# Fitting a minibinder to a bacterial oxidoreductase

The binder covers a surface of loops and helices on a bacterial oxidoreductase, where exposed aromatic side chains sit among acidic and basic ones. It is a 67-residue minibinder, with an N-terminal loop followed by two helices.

Target sequence: MDLPDIYEFHGDWTTYVEELYEIYLETIVNDKTLKFENLPIRTRFKPMTDGKGYGFWHIISDGEEEDERDIDFRRCERLPWVHYCIKNAKQPPAPISWWKNKRGSKTHIVILNEDNGFVIILEERKDYYLLKTAYVARSRRLKDLKKERDKYWGL

Starting binder: QDDLNSDDFSSETGRRRFRHFKISPLRESFRWYSKQMRKVLDSGSGDFERLEKLLRQFIEQLEEILQ

Folding the sequences together gives this model.
């Protein structure tokens, strides 16, 4: 019911990354009840790195260039928030809300927890949503995102 | 936002993209072990055995990450 605590790093990266992947599998990949607008959430698996899917590595990392991305521990810690925010995304007004944003030929779903700036990006597909990324928006970006949301809903 | 409009999952991204992401675990491990060692120092206990153990564990973590 409540936003889960962040999953803090504890000094052992090899163990931590395995624990994060277990969270990712349990709360996102293998939870058949996780839906957005009555459609399932899917993730990209290929290519696999160290036995873990591409979508996992992408969601815990940051960087504009794919071959220069690095682990982002603020994203690692907040991995448990992804399931919660997708499950509780509602039309505004709501603490966690969503809207659509067109990027060329693709439509993205933006989910925002406005209390803490956590953002999730889904890509709309024919019969599912693809989990793309999640991050914490800073105050300037958060302000811009709220304007996008309000424009979409006519608020 | 650098991820907001990225098509990172396209078929054109068949090349491996995560070969260099070990820098942050090194940095975060350093931060974490530094914090633990500072707690021991701030306690005033003079527990050098614990400081040595923390340092050894930190070196083991660095070696493991760099493999």
């Amino acid at each position: 019911m409540d936003l889960p605590d962040i999953y803090e790093f504890h000094g052992d990266w090899t163990t931590y990354v395995e624990e994060l992947y277990e969270i990712y599998l349990e709360t996102i990949v293998n939870d058949k009840t996780l839906k957005f607008e009555n459609l399932p959430i899917r993730t990209r698996f290929k290519p696999m790195t160290d036995g873990k899917g591409y979508g996992f590595w992408h969601i815990i990392s940051d960087g504009e260039e794919e071959d220069e991305r690095d682990i982002d521990f603020r994203r690692c810690e907040r991995l448990p928030w992804v399931h919660y925010c997708i499950k509780n995304a509602k039309q505004p007004p709501a603490p966690i809300s969503w809207w659509k944003n067109k990027r060329g030929s693709k439509t993205h779903i933006v989910i925002l927890n406005e209390d803490n700036g956590f953002v999730i990006i889904l890509e709309e597909r024919k019969d599912y949503y693809l989990l793309k990324t999640a991050y914490v928006a800073r105050s300037r970006r958060l302000k811009d995102l709220k304007k996008e949301r309000d424009k979409y809903w006519g608020l | 936002q650098d991820d907001l409009n990225s098509d990172d999952f396209s078929s054109e991204t068949g090349r491996r993209r995560f070969r260099h992401f070990k820098i942050s675990p090194l940095r975060e491990s350093f931060r974490w072990y530094s914090k633990q060692m500072r707690k021991v120092l701030d306690s005033g206990s003079g527990d050098f055995e614990r400081l040595e153990k923390l340092l050894r564990q930190f070196i083991e973590q660095l070696e493991e990450i760099l493999q």

Every structure and effect described here comes from computational prediction, with nothing measured. Substitutions are always in the binder, and each trial is made in and compared with the current lead, the best design so far.

## The binder's N-terminal loop and helix faces

Trial 1 combines N5->H, D8->E, E64->S and I65->T, and the variant is predicted to bind worse. Neither loop position has a steady partner before or after. On helix 2, S64 keeps the hydrogen bond to target T14, but T65 loses the packing that isoleucine makes against target W13. That hydrophobic loss is a plausible cause, although the pose also shifts.

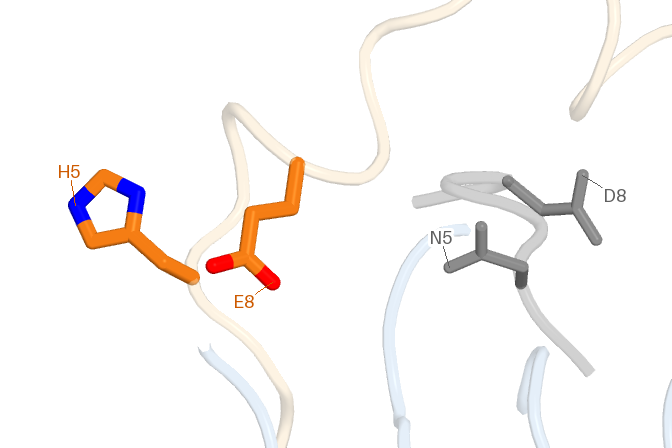
N5->H and D8->E, with the old binder laid onto the new pose, old side chains gray and new ones orange; target residues, blue in close-ups, are too distant to appear. In every panel, a dashed line is a polar contact in that particular model; the description keeps to bonds found in a majority of the models.

Trial 2 makes L4->V, D7->W, F9->V and Y33->Q, which together sharply reduce predicted affinity. In the current lead, binder F9 rests on target H58, while binder Y33 lies against target G11 and hydrogen bonds to its backbone. The variant cannot be placed reliably, so blaming the missing aromatic rings is only an inference.

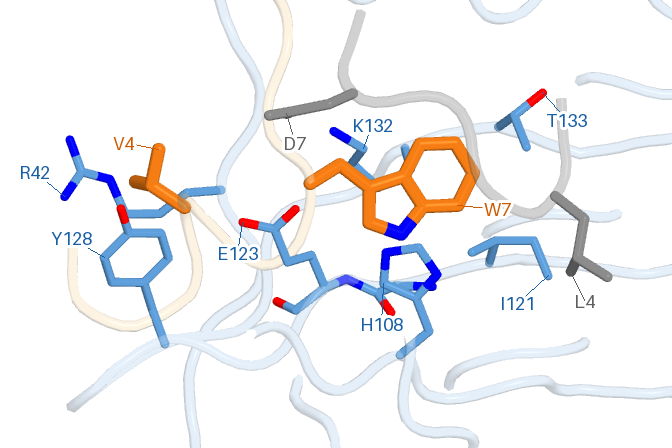
L4->V and D7->W, laid onto the earlier pose near target R42, H108, E123 and Y128.

Trial 3 tests D2->N, L4->E, F18->P and F21->W, and the computed binding verdict is neutral. Position 2 gives up a salt bridge to target R75, while E4 finds one with target R125. P18 loses the packing on target Y54, W57 and R69, but W21 keeps phenylalanine's partners and adds a hydrogen bond to the target R69 backbone. Gains and losses may cancel, and the current lead stays.

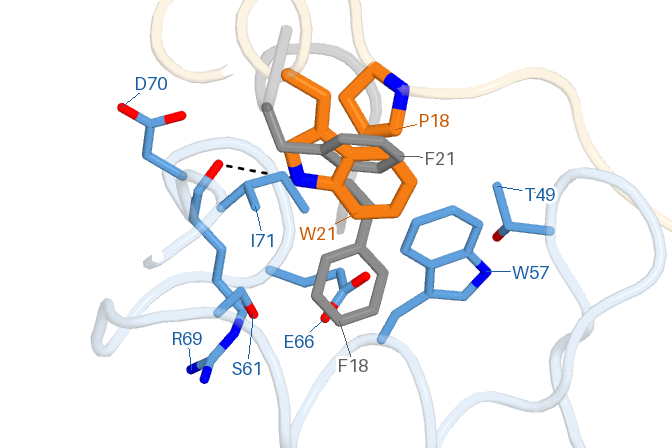
F21->W and F18->P with target W57, R69, D70 and I71.

In trial 4, placing F21->I and E28->A in the current lead shifts predicted binding unfavorably. Binder F21 normally covers target W57, D70 and I71. Binder E28 lies across target F9 and F73 and pairs with target R74, a job for which alanine lacks both reach and charge. No dependable pose emerges, and either substitution could be responsible.

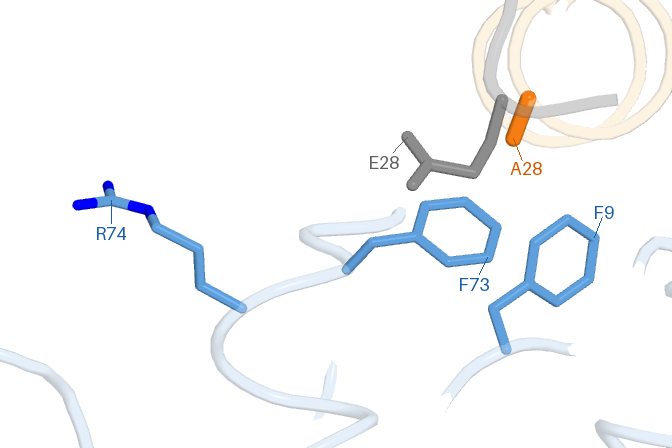
E28->A beside target F9, F73 and R74.

The bottom line on trial 5, L4->I with S24->D, is much poorer predicted binding. Binder L4 only grazes the target, whereas S24 hydrogen bonds to target D70 and the backbone of target I71. Aspartate would put a negative charge beside that D70. Repulsion is a reasonable guess, though there is no trustworthy pose to check it against.

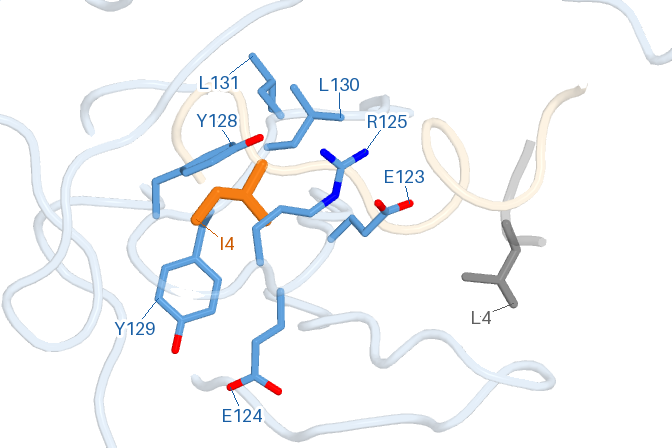
L4->I, laid onto the earlier pose near target R125, Y128 and L130.

## The helices against the target's aromatic surface

Trial 6 pairs F21->R with W32->Y, and the modelled interface binds better. R21 trades aromatic packing for a salt bridge with target D70, which suits this acidic loop. Y32 still covers target F9, H10 and G11, and adds a hydrogen bond to the backbone of that histidine. Either polar contact could explain the gain, and both substitutions carry forward.

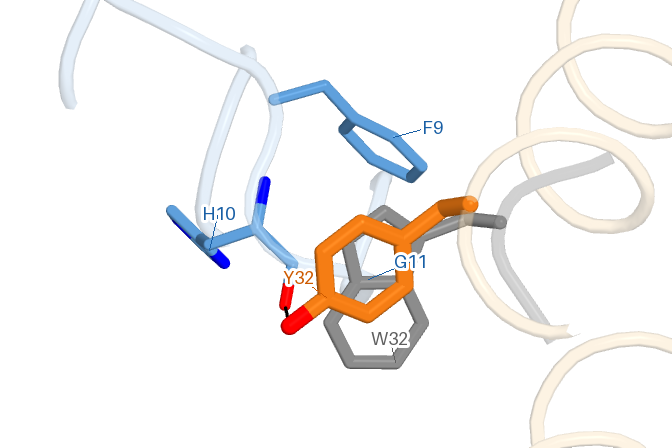
W32->Y with target F9, H10 and G11.

Trial 7 introduces Y32->N and E64->N, greatly reducing expected affinity. Asparagine is probably too small to replace the tyrosine ring over target F9, H10 and G11. Binder E64's hydrogen bond to target T14 is also at stake, and the variant's placement is too uncertain to show what survives.

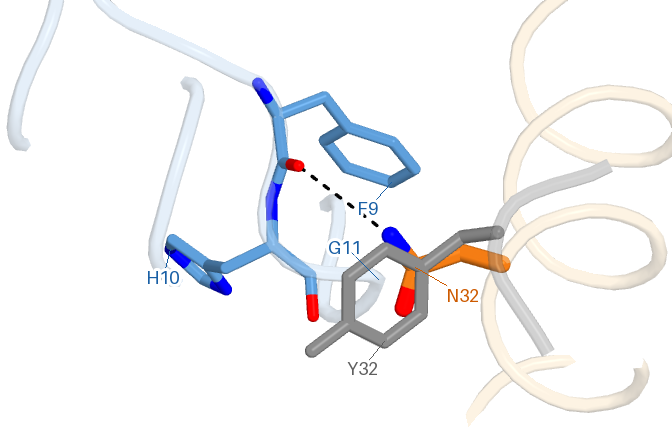
Y32->N with target F9, H10 and G11.

For R17->K and S24->A in trial 8, the predicted verdict is neutral, so neither is kept. Position 17 stays at the fringe of the interface. A24 loses the hydrogen bond to target I71 but still nestles against target I71 and F73, and its backbone bonds to target D70. Small size may matter more here than serine's hydroxyl.

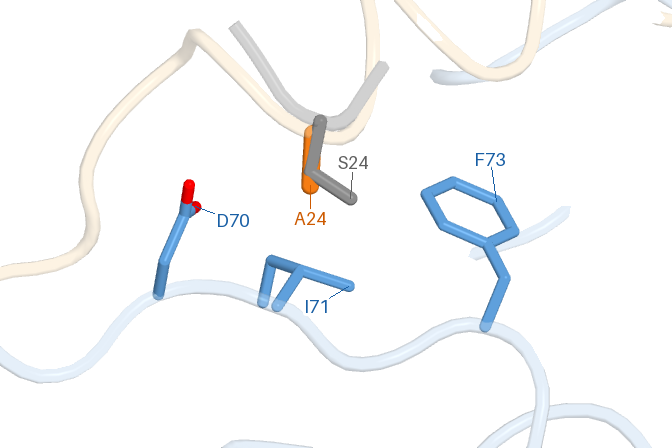
S24->A beside target D70, I71 and F73.

Trial 9 puts E28->S and Y33->K into the current lead, and modelled binding falls steeply. Serine is unlikely to reproduce glutamate's salt bridge to target R74 or its packing on target F9 and F73. Lysine removes the ring that sits on target G11. Both losses could matter, but the variant yields no credible pose.

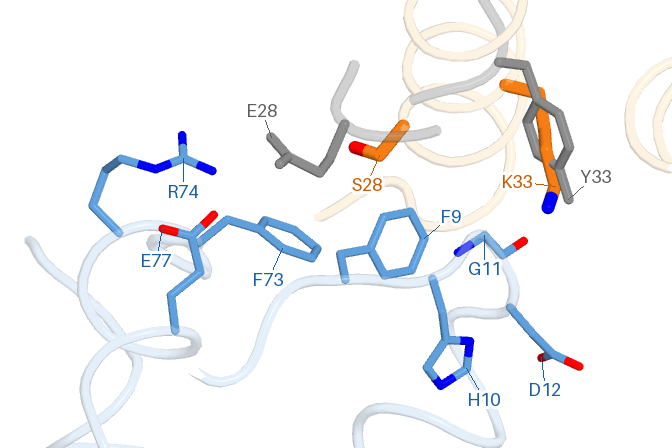
E28->S and Y33->K, laid onto the earlier pose near target F9, G11, F73 and R74.

Trial 10, E28->M with I65->M, comes down to far poorer predicted binding. Methionine offers length at position 28 but no charge for target R74, and at position 65 it replaces a branched side chain seated on target W13. The new contacts cannot be read reliably. E28 looks important, though it has never changed alone.

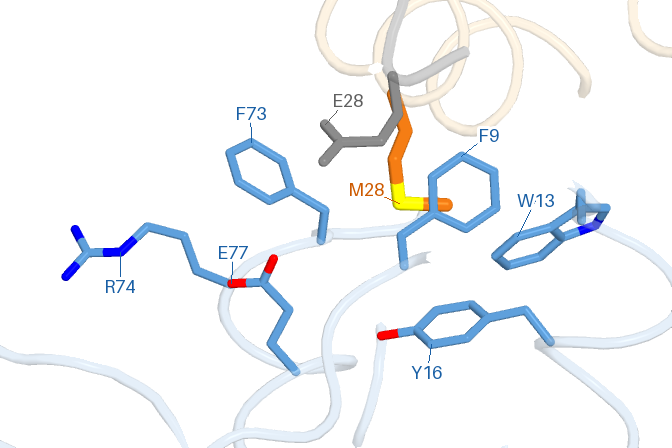
E28->M among target F9, W13, F73, R74 and E77.

## The charged rim of the interface

With F18->R, H20->R, Q61->N and E64->K, the trial 11 variant is predicted to bind better. K64 turns a like-charge encounter with target D12 into a salt bridge, and N61 hydrogen bonds to the backbones of target G11 and W13. Neither arginine has a steady partner in the shifted pose, and the old side chains' packing on target W57, S61, R69 and I71 is gone. That points toward helix 2 without proving it. All four substitutions join the current lead.

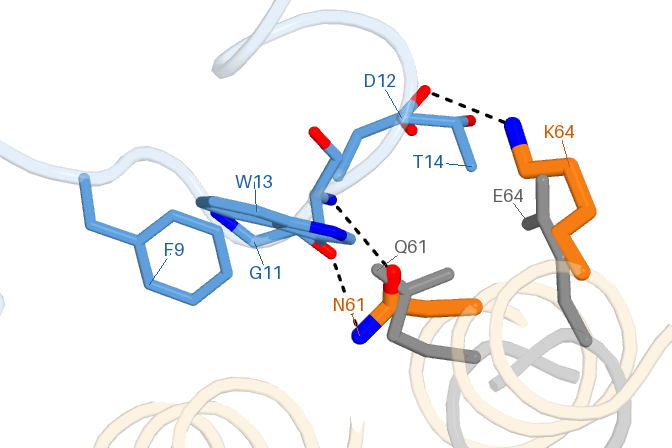
Q61->N and E64->K with target G11, D12, W13 and T14.

Trial 12 makes G14->L and R17->M, which enhance computed affinity. Early in helix 1, L14 reaches target P47, where glycine has no side chain to offer. M17 lies along target E66 and D67, whereas arginine only brushes the latter. The pose adjusts, and binder R20 gains a hydrogen bond to the target E68 backbone. Broader packing may be the benefit, and both substitutions are kept.

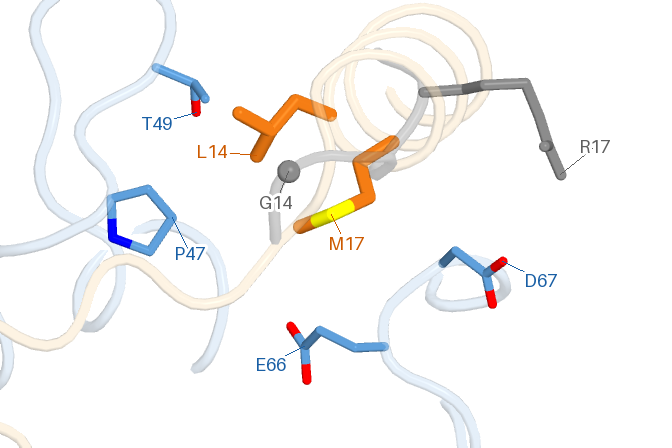
R17->M and G14->L near target P47, T49, E66 and D67, with the old binder laid onto the new pose.

Looking at D3->E and D7->N in trial 13, the modelled verdict is neutral. Position 3 exchanges packing on target R44 for a salt bridge with target R125, and N7 settles against target P47. Binder D2 meanwhile lets go of target Y128, possibly offsetting those gains. The current lead is unchanged.

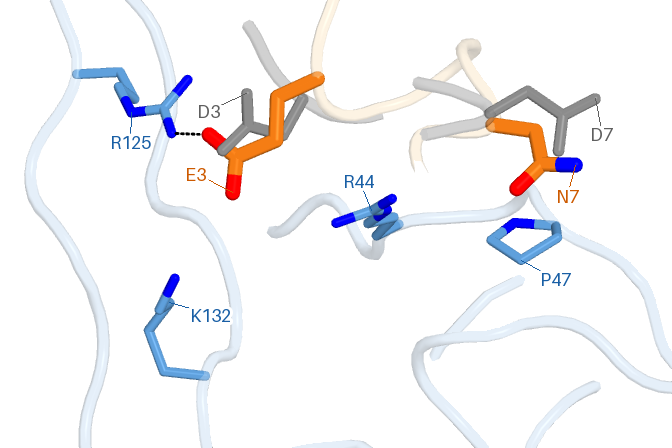
D3->E and D7->N with target R44, P47, R125 and K132.

Trial 14 brings in L4->N, N5->S, R20->Y and P25->K, moving predicted binding unfavorably. Y20 still touches target E68 but lacks arginine's hydrogen bond to that backbone and its salt bridge to target D70. K25 keeps target W13 and I71 but loses target F73. A new salt bridge from binder R16 to target E68 apparently fails to compensate.

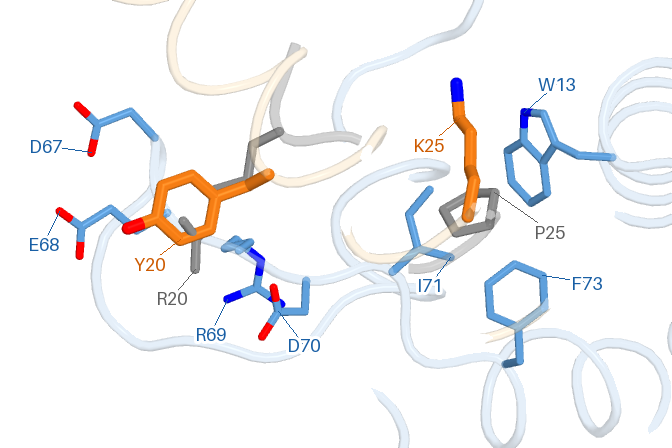
R20->Y and P25->K with target W13, E68, D70, I71 and F73.

The upshot of trial 15, R18->I with N61->D, is poorer expected binding. In the current lead, R18 now pairs with target D50, and isoleucine retains only the packing on target T49. D61 bonds to the backbone of target D12 but brings a negative charge close to its carboxylate. Both substitutions plausibly worsen the charge match.

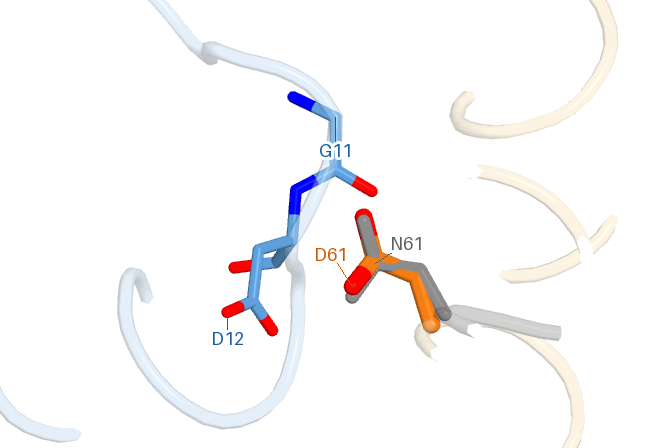
N61->D beside target G11 and D12.

## The binder's loop and the middle of helix 1

Trial 16 carries L4->T and S6->W, and is predicted to bind about the same. T4 has no steady partner. W6 spreads over target R44, K46 and P47, which serine hardly reaches, but binder L14 loses its hold on that proline. One contact may simply replace another, and neither substitution is adopted.

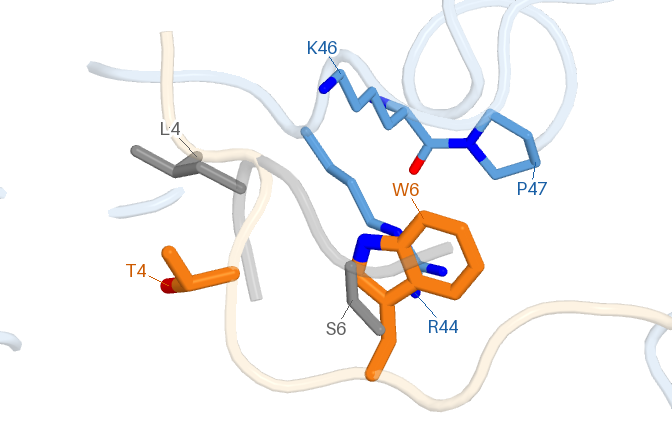
S6->W and L4->T near target R44, K46 and P47, with the old binder laid onto the new pose.

In trial 17, L4->E and P25->L reduce predicted affinity. E4 gains a salt bridge to target R125, but L25 loses proline's contact with target I71. Binder S24 also comes off target F73, and binder I65 off target W13. The bulkier leucine may disturb how the helices sit on this patch.

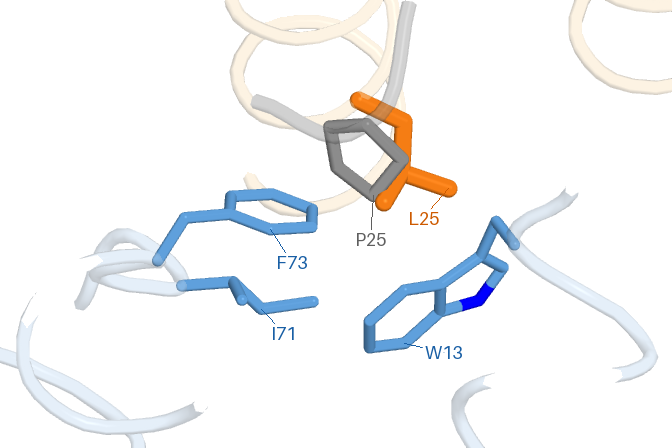
P25->L against target W13, I71 and F73.

For trial 18, D3->W with S29->H, the computed verdict is neutral. W3 gives up aspartate's contact with target R44 without finding another, and binder D2 leaves target Y128. H29, like serine, only skims target G11. These loop contacts seem to count for little, and the current lead stands.

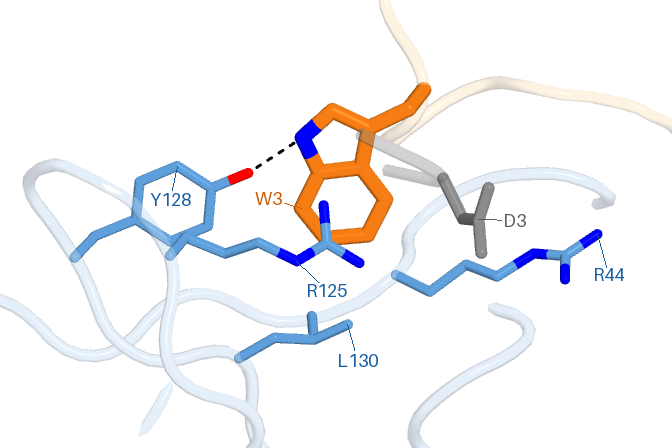
D3->W with target R44, R125, Y128 and L130.

Trial 19 places L4->K and P25->A in the current lead, leaving predicted binding about where it was. K4 makes no lasting contact. A25 holds on to target W13 while losing target I71 and F73. Since those losses are tolerated here, the setbacks involving lysine and leucine at position 25 may reflect bulk or the accompanying substitutions.

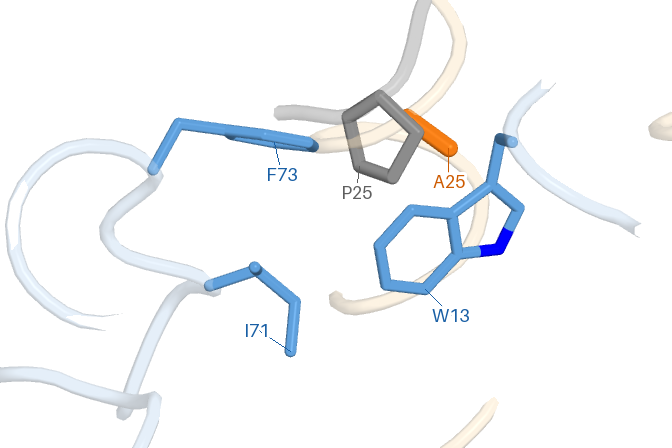
P25->A against target W13, I71 and F73.

## The interface as a whole

The best design is the one from trial 12, which has a confidently modelled interface and is predicted to bind far better than the start. It carries G14->L, R17->M, F18->R, H20->R, F21->R, W32->Y, Q61->N and E64->K.

Final binder: QDDLNSDDFSSETLRRMRRRRKISPLRESFRYYSKQMRKVLDSGSGDFERLEKLLRQFIENLEKILQ

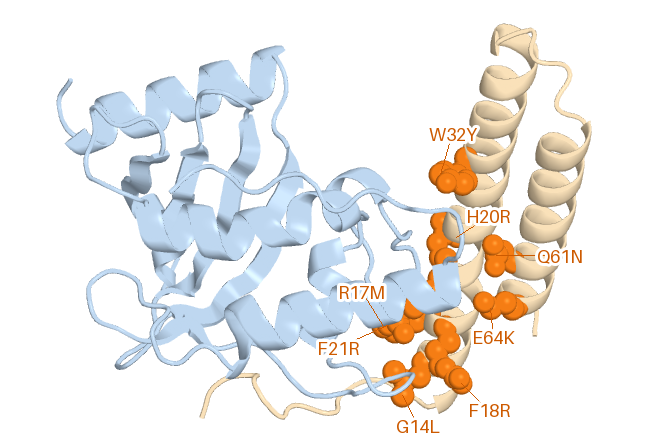
The final complex, with the target pale blue, the binder pale orange and side chains that differ from the start as orange spheres.

At the center, the predictions favor small binder residues at 24 and 25 against target W13, I71 and F73, with binder I65 also resting on that tryptophan. They favor glutamate at 28 for target R74, and tyrosines at 32 and 33 to cover and hydrogen bond to the target backbone at H10 and G11.

Around this center, they favor positive charge facing the target's acids. In the final model, binder R16, R18, R20 and K64 pair with target D67, D50, D70 and D12, respectively, while binder R21 ends up on target W57 and I71. A neutral hydrogen bonding side chain suits position 61, and hydrophobic ones at 14 and 17 extend the packing.

The things to avoid appear to be acids at 24 or 61, bulk at 25, and loss of the glutamate at 28 or the rings at 32 and 33. Extra contacts from the N-terminal loop bring no clear predicted gain. Because every trial changes several residues, each of these preferences remains an inference.